Biochemist: The target is a HepT-like domain-containing protein from Anaerolineales.

Target sequence: MTGNPHALAARISRHLHDVEQVVHHSEEVNREAIKRDDKIYFEALALNLHSFYLGVERIFEDIARTIDQEIPAGSDWHRLLLQQMASDMPPVRPAIISETTYHCLDEFRRFRHVIRHGYTTHLKIKSVKELATSLHDCFTAVHQDLNNFIEFLHQLAND

Starting nanobody: EVQLVESGGGVVQPGGSLRLSCAASGSDLSIFLAAWYRQAPGKQRELVALILSDGTTASADSVKGRFTISRVNAKDTVYLQMNSLRPEDTALYYCYMMITRGGREGDYWGQGTLVTVSS

Predicted starting complex, target first:
């Protein structure tokens, strides 16, 4: 274990707050997208959904770097990092996220490929709407799991 | 670290033009999406226009025909040409980019450049 567990816990809390703001803004944009006939709101929503996953992934990278001292590499590192967070790593730490959280985040992880590779606009809009419907519940699950991990970090620091 | 630096904001009369620019600093950057957002006082930040790496653009209906987003193939600079400016275009304009660097993805924001449209 390198790094200060209290310092990591503080960074996780701060970044979770930032992710929460992205979620709040996404919900506002989704309401506007439903009310308006301007496609730009679906583009804005898509960017926010991508930013949600990047924000969570940044937290996971920090955990992997600080606690696991091993960050996946190569072209598939996004998938491997998410899997690493869902896995127990004895004697170092428990799984960071539950199976439920893994499943919902995996949908957002796959969506980033849609943005990066420029699939057709119509397919992107359908995916955006589906993910937006699940965003609040997915964030709630992530928030709970990461707060549980923060409690673990506090216990670890007392050792 | 990647930094985005906006410039080109200022005070202009209604009907005038401004060109905003945003430069990304860093080596080995792959910008796959760039955008301009704006935030007027007391309002939420809103997406104004975006450009993808393949040149595809989208813009808000409120600015269509007046604002054009573009990028220079020299690499890491994005522009917003703003014509026929109106008082409601007054806002803090933010550059946003999705960038891959060293195999790692990130999204980045500039600090903003103020545009004031008033007589």
């Amino acid at each position: 274990m390198t790094g200060n567990p209290h310092a990591l816990a503080a960074r996780i809390s701060r970044h979770l707050h930032d992710v929460e703001q992205v979620v709040h803004h996404s919900e506002e944009v989704n309401r506007e997208a439903i009310k308006r006939d301007d496609k730009i709101y679906f583009e804005a929503l898509a960017l926010n959904l991508h930013s949600f996953y990047l924000g969570v992934e940044r937290i996971f990278e920090d955990i992997a770097r600080t606690i696991d001292q091993e960050i996946p590499a190569g072209s598939d590192w996004h998938r491997l990092l998410l899997q690493q967070m869902a896995s127990d790593m004895p004697p170092v730490r428990p799984a960071i996220i539950s199976e439920t959280t893994y499943h919902c985040l995996d949908e957002f992880r796959r969506f980033r490929h849609v943005i990066r590779h420029g699939y057709t606009t119509h397919l992107k809009i359908k995916s955006v709407k589906e993910l937006a419907t699940s965003l609040h519940d997915c964030f709630t699950a992530v928030h709970q799991d990461l707060n549980n991990f923060i409690e673990f970090l506090h216990q670890l620091a007392n050792d | 670290e990647v930094q985005l630096v906006e410039s080109g904001g200022g005070v202009v009369q209604p009907g005038g033009s401004l060109r905003l620019s945003c430069a990304a600093s860093g080596s080995d950057l792959s910008i796959f999406l760039a955008a301009w957002y704006r935030q007027a006082p007391g309002k939420q930040r809103e997406l104004v226009a975006l450009i993808l790496s393949d040149g595809t653009t989208a813009s808000a209906d409120s600015v269509k025909g007046r604002f054009t987003i573009s990028r220079v193939n020299a690499k890491d600079t994005v522009y917003l040409q703003m014509n026929s400016l109106r008082p409601e275009d007054t806002a803090l304009y933010y550059c946003y980019m999705m960038i891959t660097r060293g195999g790692r993805e990130g999204d980045y924001w500039g600090q903003g450049t103020l545009v004031t449209v008033s007589s």

Structural biologist: All structures and effects on binding here are a prediction model's presumably sensible guesses, not measurements.

Biochemist: Numbering straight along each chain, the first trial is T100Y in the nanobody's CDR3. What does the threonine do?

Structural biologist: It hydrogen-bonds to the target's R116. With tyrosine, computed binding goes down sharply from the reference, meaning the best design so far, here the starting nanobody. The variant has no reliable placement on the target, so its contacts are unknown. A long aromatic side chain probably cannot put its hydroxyl where threonine does.

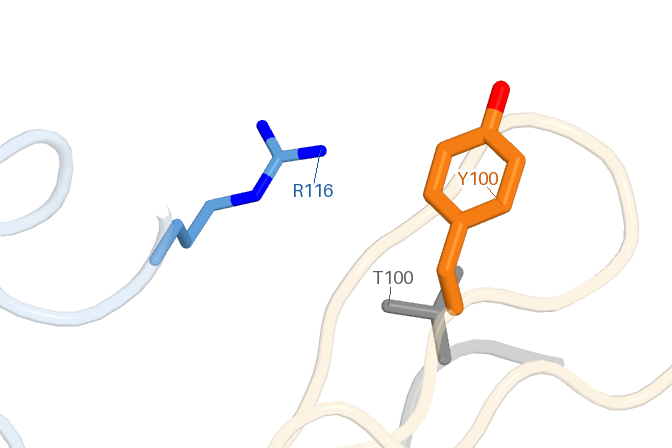
T100Y beside target R116, with the old side chain in gray, the new one in orange and the target's residues in blue. Throughout, dashed lines are the polar contacts of just the one model drawn; some don't hold up in repeat predictions, and the text doesn't count them.

Biochemist: What about L33P, in CDR1?

Structural biologist: The leucine rests against the target's L47. Proline comes out far behind in the prediction, and where the nanobody sits becomes uncertain. It has less hydrophobic reach, lacks a backbone NH and restricts the chain, so it may both lose the contact and distort the base of the loop.

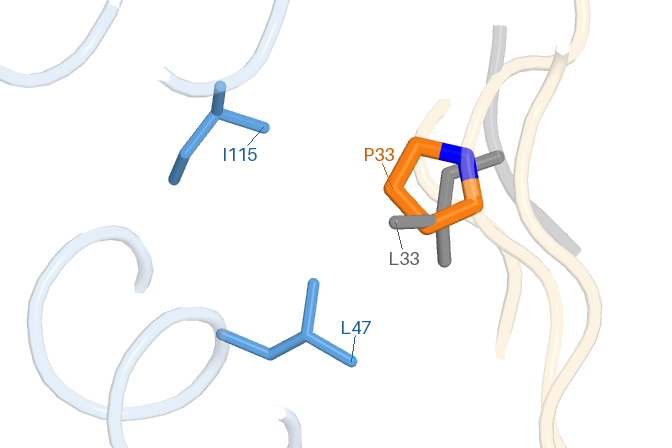
L33P with target residues L47 and I115.

Biochemist: Back in CDR3, how does R104G fare?

Structural biologist: The arginine forms a salt bridge with target E61, though it also lies near the positive charge of target R65. Computed binding goes down a long way, with no trustworthy pose. Losing the bridge could contribute, as could the extra flexibility glycine gives the loop.

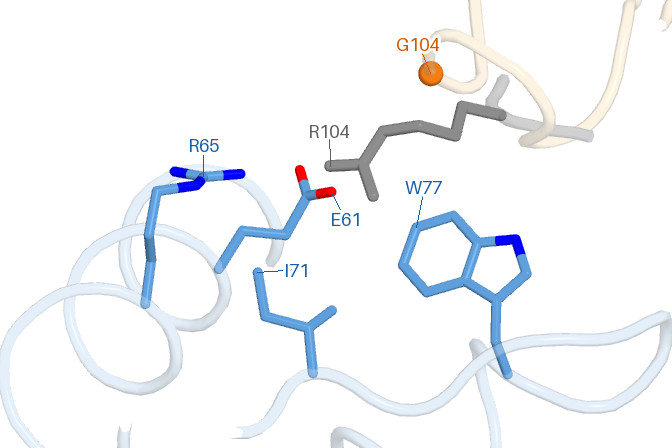
R104G with target residues E61, R65, I71 and W77.

Biochemist: And R104M, which keeps a long side chain but drops the charge paired with target E61?

Structural biologist: It comes out far behind the reference in the prediction. Again no dependable complex emerges, which suggests that length and hydrophobic surface alone cannot stand in for this arginine.

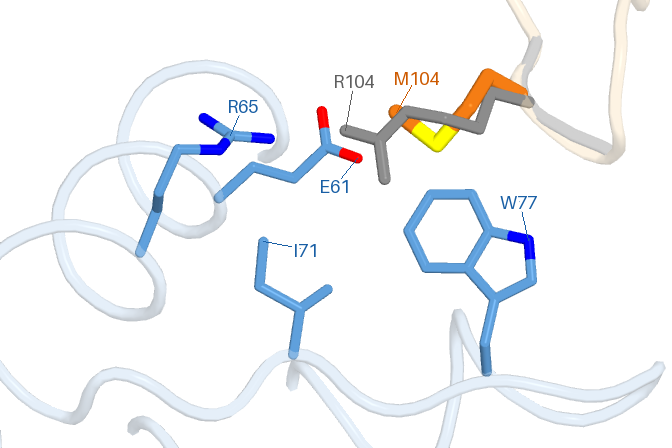
R104M laid onto the reference pose, with target E61, R65, I71 and W77.

Biochemist: Further along CDR3 comes D107W. What does the aspartate touch?

Structural biologist: On the target, it hydrogen-bonds to S51, lies against L54 and makes a salt bridge with R58. Computed binding goes down steeply with tryptophan, and the pose is left unresolved. A bulky neutral ring is probably a poor match for a spot where a small acid meets polar partners.

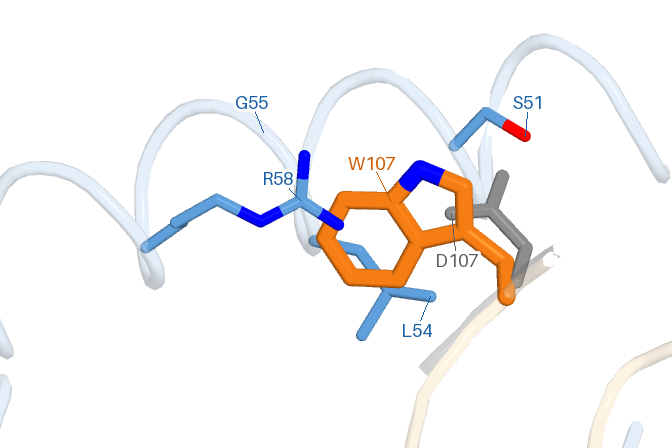
D107W laid onto the reference pose, with target S51, L54, G55 and R58.

Biochemist: R104N puts a short, neutral amide in place of the arginine that pairs with target E61. What happens?

Structural biologist: Computed binding stays about level, and the reference is kept. However, the nanobody adopts a different pose, in which the asparagine has no consistent target partner. So arginine is not indispensable in the predictions, but this does not show that asparagine can do its job in the original pose. The contacts don't explain why it is tolerated.

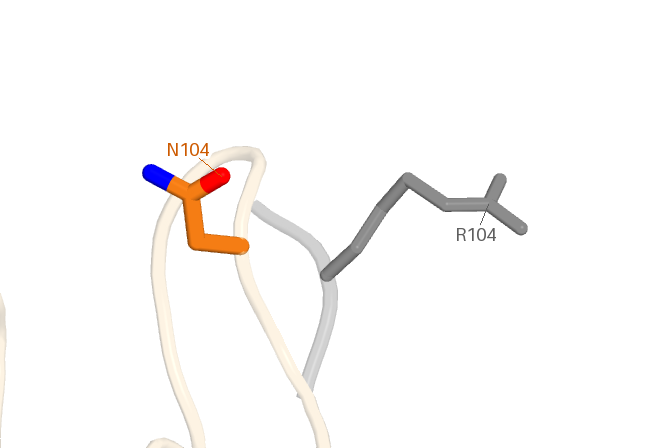
R104N with the earlier binder laid onto the new pose, and no target residue close enough to draw.

Biochemist: How about L50N, in CDR2?

Structural biologist: The leucine leans on the target's E43. In the prediction, asparagine comes out far behind, without a convincing binding arrangement. Glutamate has a nonpolar stem beneath its charge, and leucine may cover that better than a polar amide can.

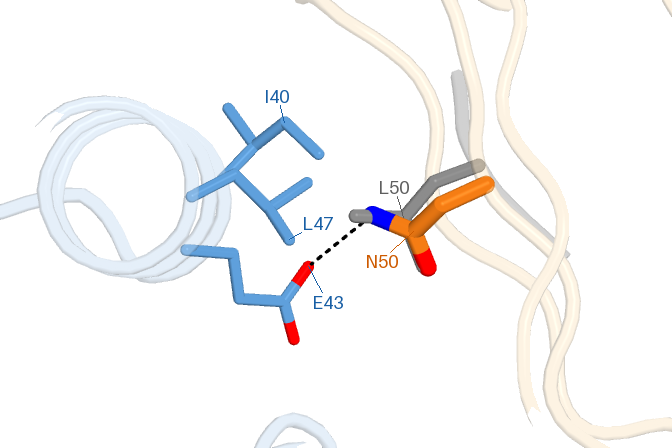
L50N with target residues I40, E43 and L47.

Biochemist: What does M98I do in CDR3?

Structural biologist: The methionine touches the target's L47, H50 and I115. With isoleucine, computed binding goes up, and this design becomes the reference. Of those partners, the new residue keeps only H50, but contacts shift elsewhere. Binder F32 gains packing against target I115, binder R104 hydrogen-bonds to the backbone of target P72, and binder E105 packs against target L54 instead of target R116. Binder Y96 loses its hydrogen bond to target S51. The stiffer, branched side chain may help by settling the loops differently.

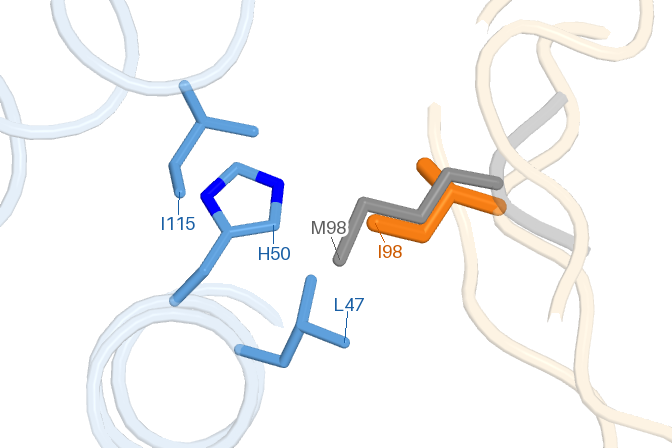
M98I with target residues L47, H50 and I115.

Biochemist: With M98I carried forward, what about R104S?

Structural biologist: On the target, the arginine now pairs with E61, lies against I71 and W77, and bonds to the P72 backbone. Serine comes out far behind in the prediction and leaves the pose in doubt. It is presumably too short to reach those partners. Asparagine is short too, but its level result comes with a different pose.

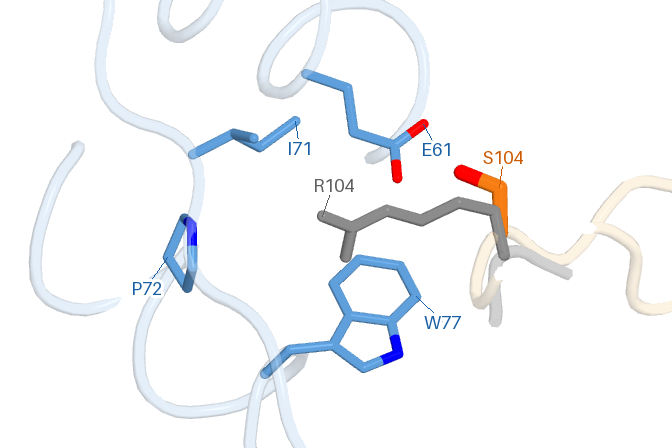
R104S laid onto the reference pose, with target E61, I71, P72 and W77.

Biochemist: The next change is L52R, in CDR2. Does that leucine touch anything?

Structural biologist: It has no regular contact with the target. Arginine comes out ahead in the prediction, so the reference now carries both M98I and L52R. The new side chain forms a salt bridge with target E43 and rests against target G118. Its reach and positive charge probably bring an unused position into the interface, beside an acid that binder L50 already touches.

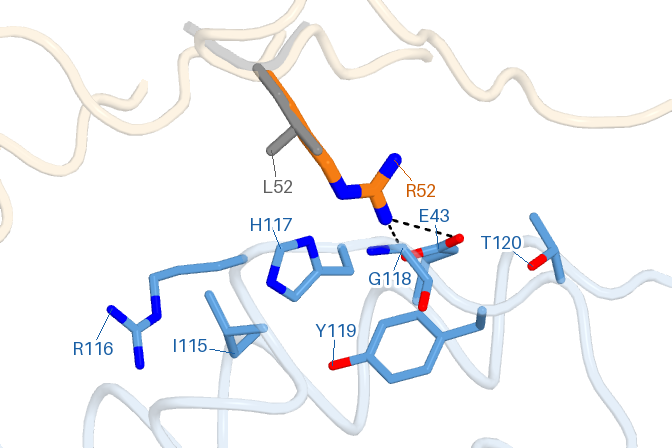
L52R with target E43 and the stretch from I115 to T120, including G118.

Biochemist: And an arginine in CDR1, S30R?

Structural biologist: The serine has no consistent partner on the target. Computed binding is essentially unchanged, and the change is not kept. The arginine finds no lasting contact either, which suggests that added positive charge does little without a partner in reach.

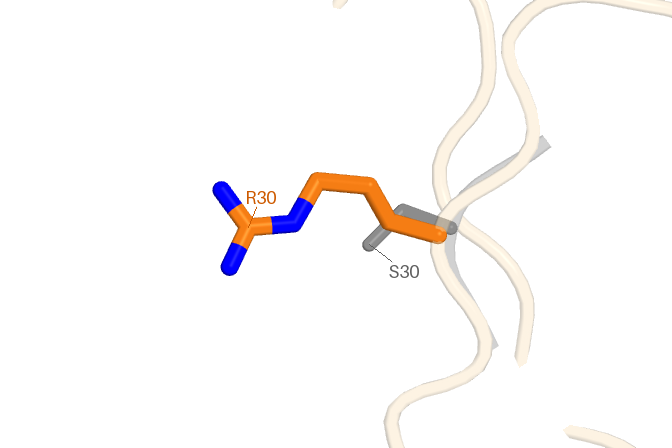
S30R, with no target residue near enough to be drawn.

Biochemist: What happens with Y96I, at the start of CDR3?

Structural biologist: In the reference, the tyrosine only grazes the target's L47 and S51. Computed binding goes down, so tyrosine stays. Isoleucine makes no persistent target contact, although the binder's own L47 gains packing against the target's L47. The contacts don't readily explain the loss; perhaps the aromatic ring supports neighboring binder residues.

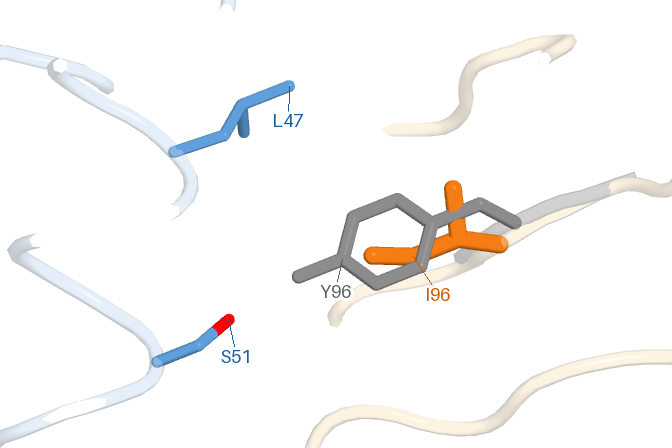
Y96I with target residues L47 and S51.

Biochemist: G106A adds a methyl group in CDR3. How does that fare?

Structural biologist: The glycine just brushes target L54. The variant comes out about even in the prediction, and the reference stands. Alanine touches that leucine just as lightly, so there seems to be room for a methyl but little for it to gain.

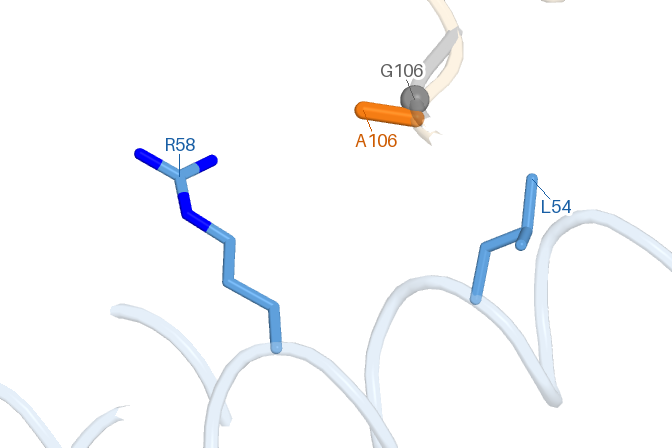
G106A with target residues L54 and R58.

Biochemist: What about A58R, in the binder's CDR2?

Structural biologist: The alanine sits against target E43. Computed binding hardly moves, so alanine is retained. Arginine keeps that packing and adds a salt bridge to the same glutamate. Since binder R52 already pairs with it, another positive charge may add too little to repay the cost of shedding water and holding a long side chain still.

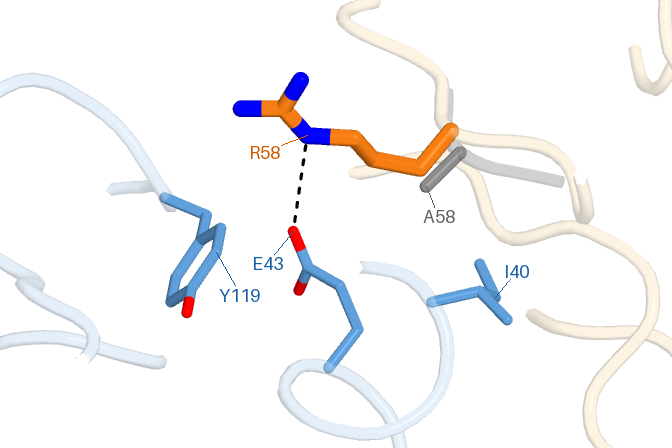
A58R with target residues I40, E43 and Y119.

Biochemist: And next door, S59H?

Structural biologist: The serine makes only glancing contact with the target's D38 and I40. Histidine comes out neither ahead nor behind in the prediction and is not carried forward. It merely skims target I40, so this position probably lies too near the edge for the larger ring to matter.

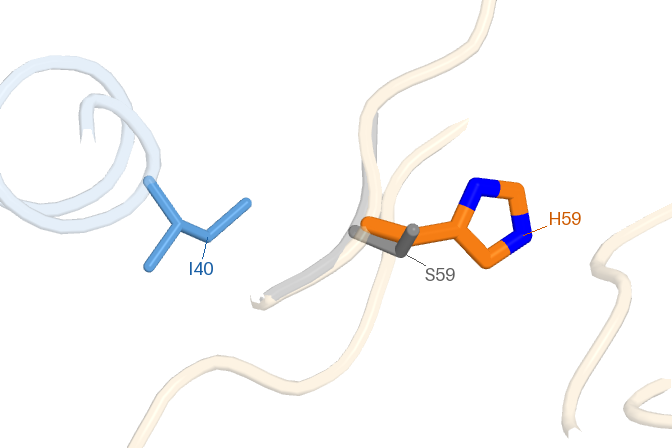
S59H with target residue I40.

Biochemist: A58E places an acid where the binder's alanine meets target E43. What follows?

Structural biologist: Computed binding holds about steady, leaving the reference as it is. The glutamate lies against target E43 despite their like charges, and forms a salt bridge with target K39. Elsewhere, binder R104 loses its bridge to target E61. Gains and losses may cancel, though similar results for alanine, arginine and glutamate also suggest a simply tolerant position.

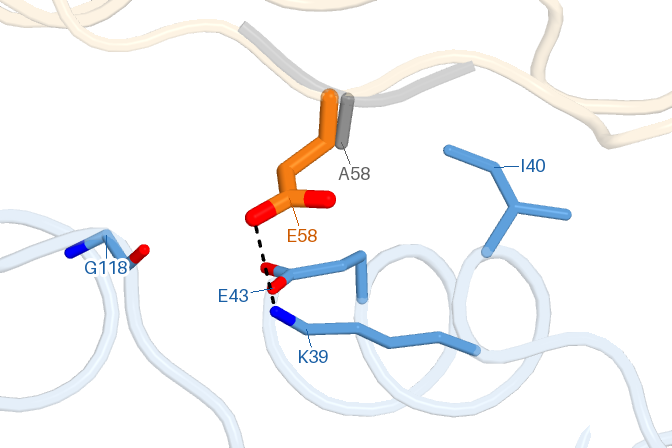
A58E with target residues K39, I40, E43 and G118.

Biochemist: Which design is best overall?

Structural biologist: The one with M98I and L52R, which comes out far ahead of the starting nanobody in the prediction and has a confidently modelled interface.

Final nanobody: EVQLVESGGGVVQPGGSLRLSCAASGSDLSIFLAAWYRQAPGKQRELVALIRSDGTTASADSVKGRFTISRVNAKDTVYLQMNSLRPEDTALYYCYMIITRGGREGDYWGQGTLVTVSS

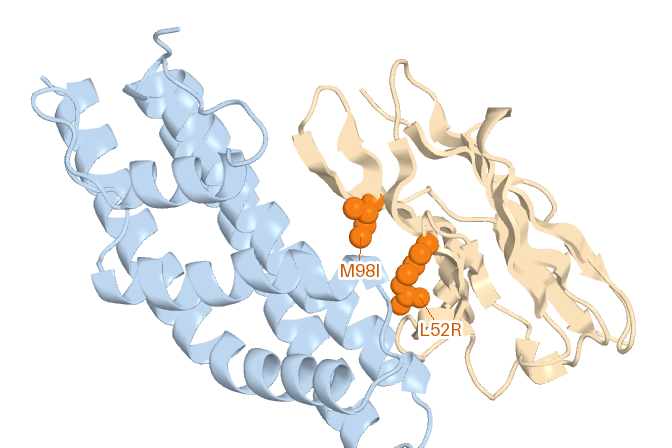
The final complex, with the target in pale blue, the binder in pale orange and the side chains changed by M98I and L52R as orange spheres.

Biochemist: So what does this target want from a binder?

Structural biologist: The predictions favor nonpolar side chains against its helical surface around I40 to L47. Binder L33 meets target L47, binder L50 meets target E43, and the framework's L47 covers target I40, E43 and A44. Framework Q44, A60 and D61 extend the footprint to target E28, I40 and D38, respectively. Beside this patch, the predictions favor a long, positive arginine at binder position 52 to pair with target E43.

In CDR3, they prefer branched isoleucine to methionine at 98, against target H50, followed by well-placed polar groups. The backbone of binder G103 bonds to target W77, and binder R104 reaches target E61, P72 and W77. Binder E105 engages target H50, L54 and R112, while the small acid D107 meets target S51 and L54.

On the binder, the predictions argue against proline at 33, asparagine at 50, isoleucine for the tyrosine at 96, large aromatics at 100 or 107, and glycine, methionine or serine at 104. The changes tried at 30, 58, 59 and 106 leave computed binding about the same, even where a new salt bridge appears.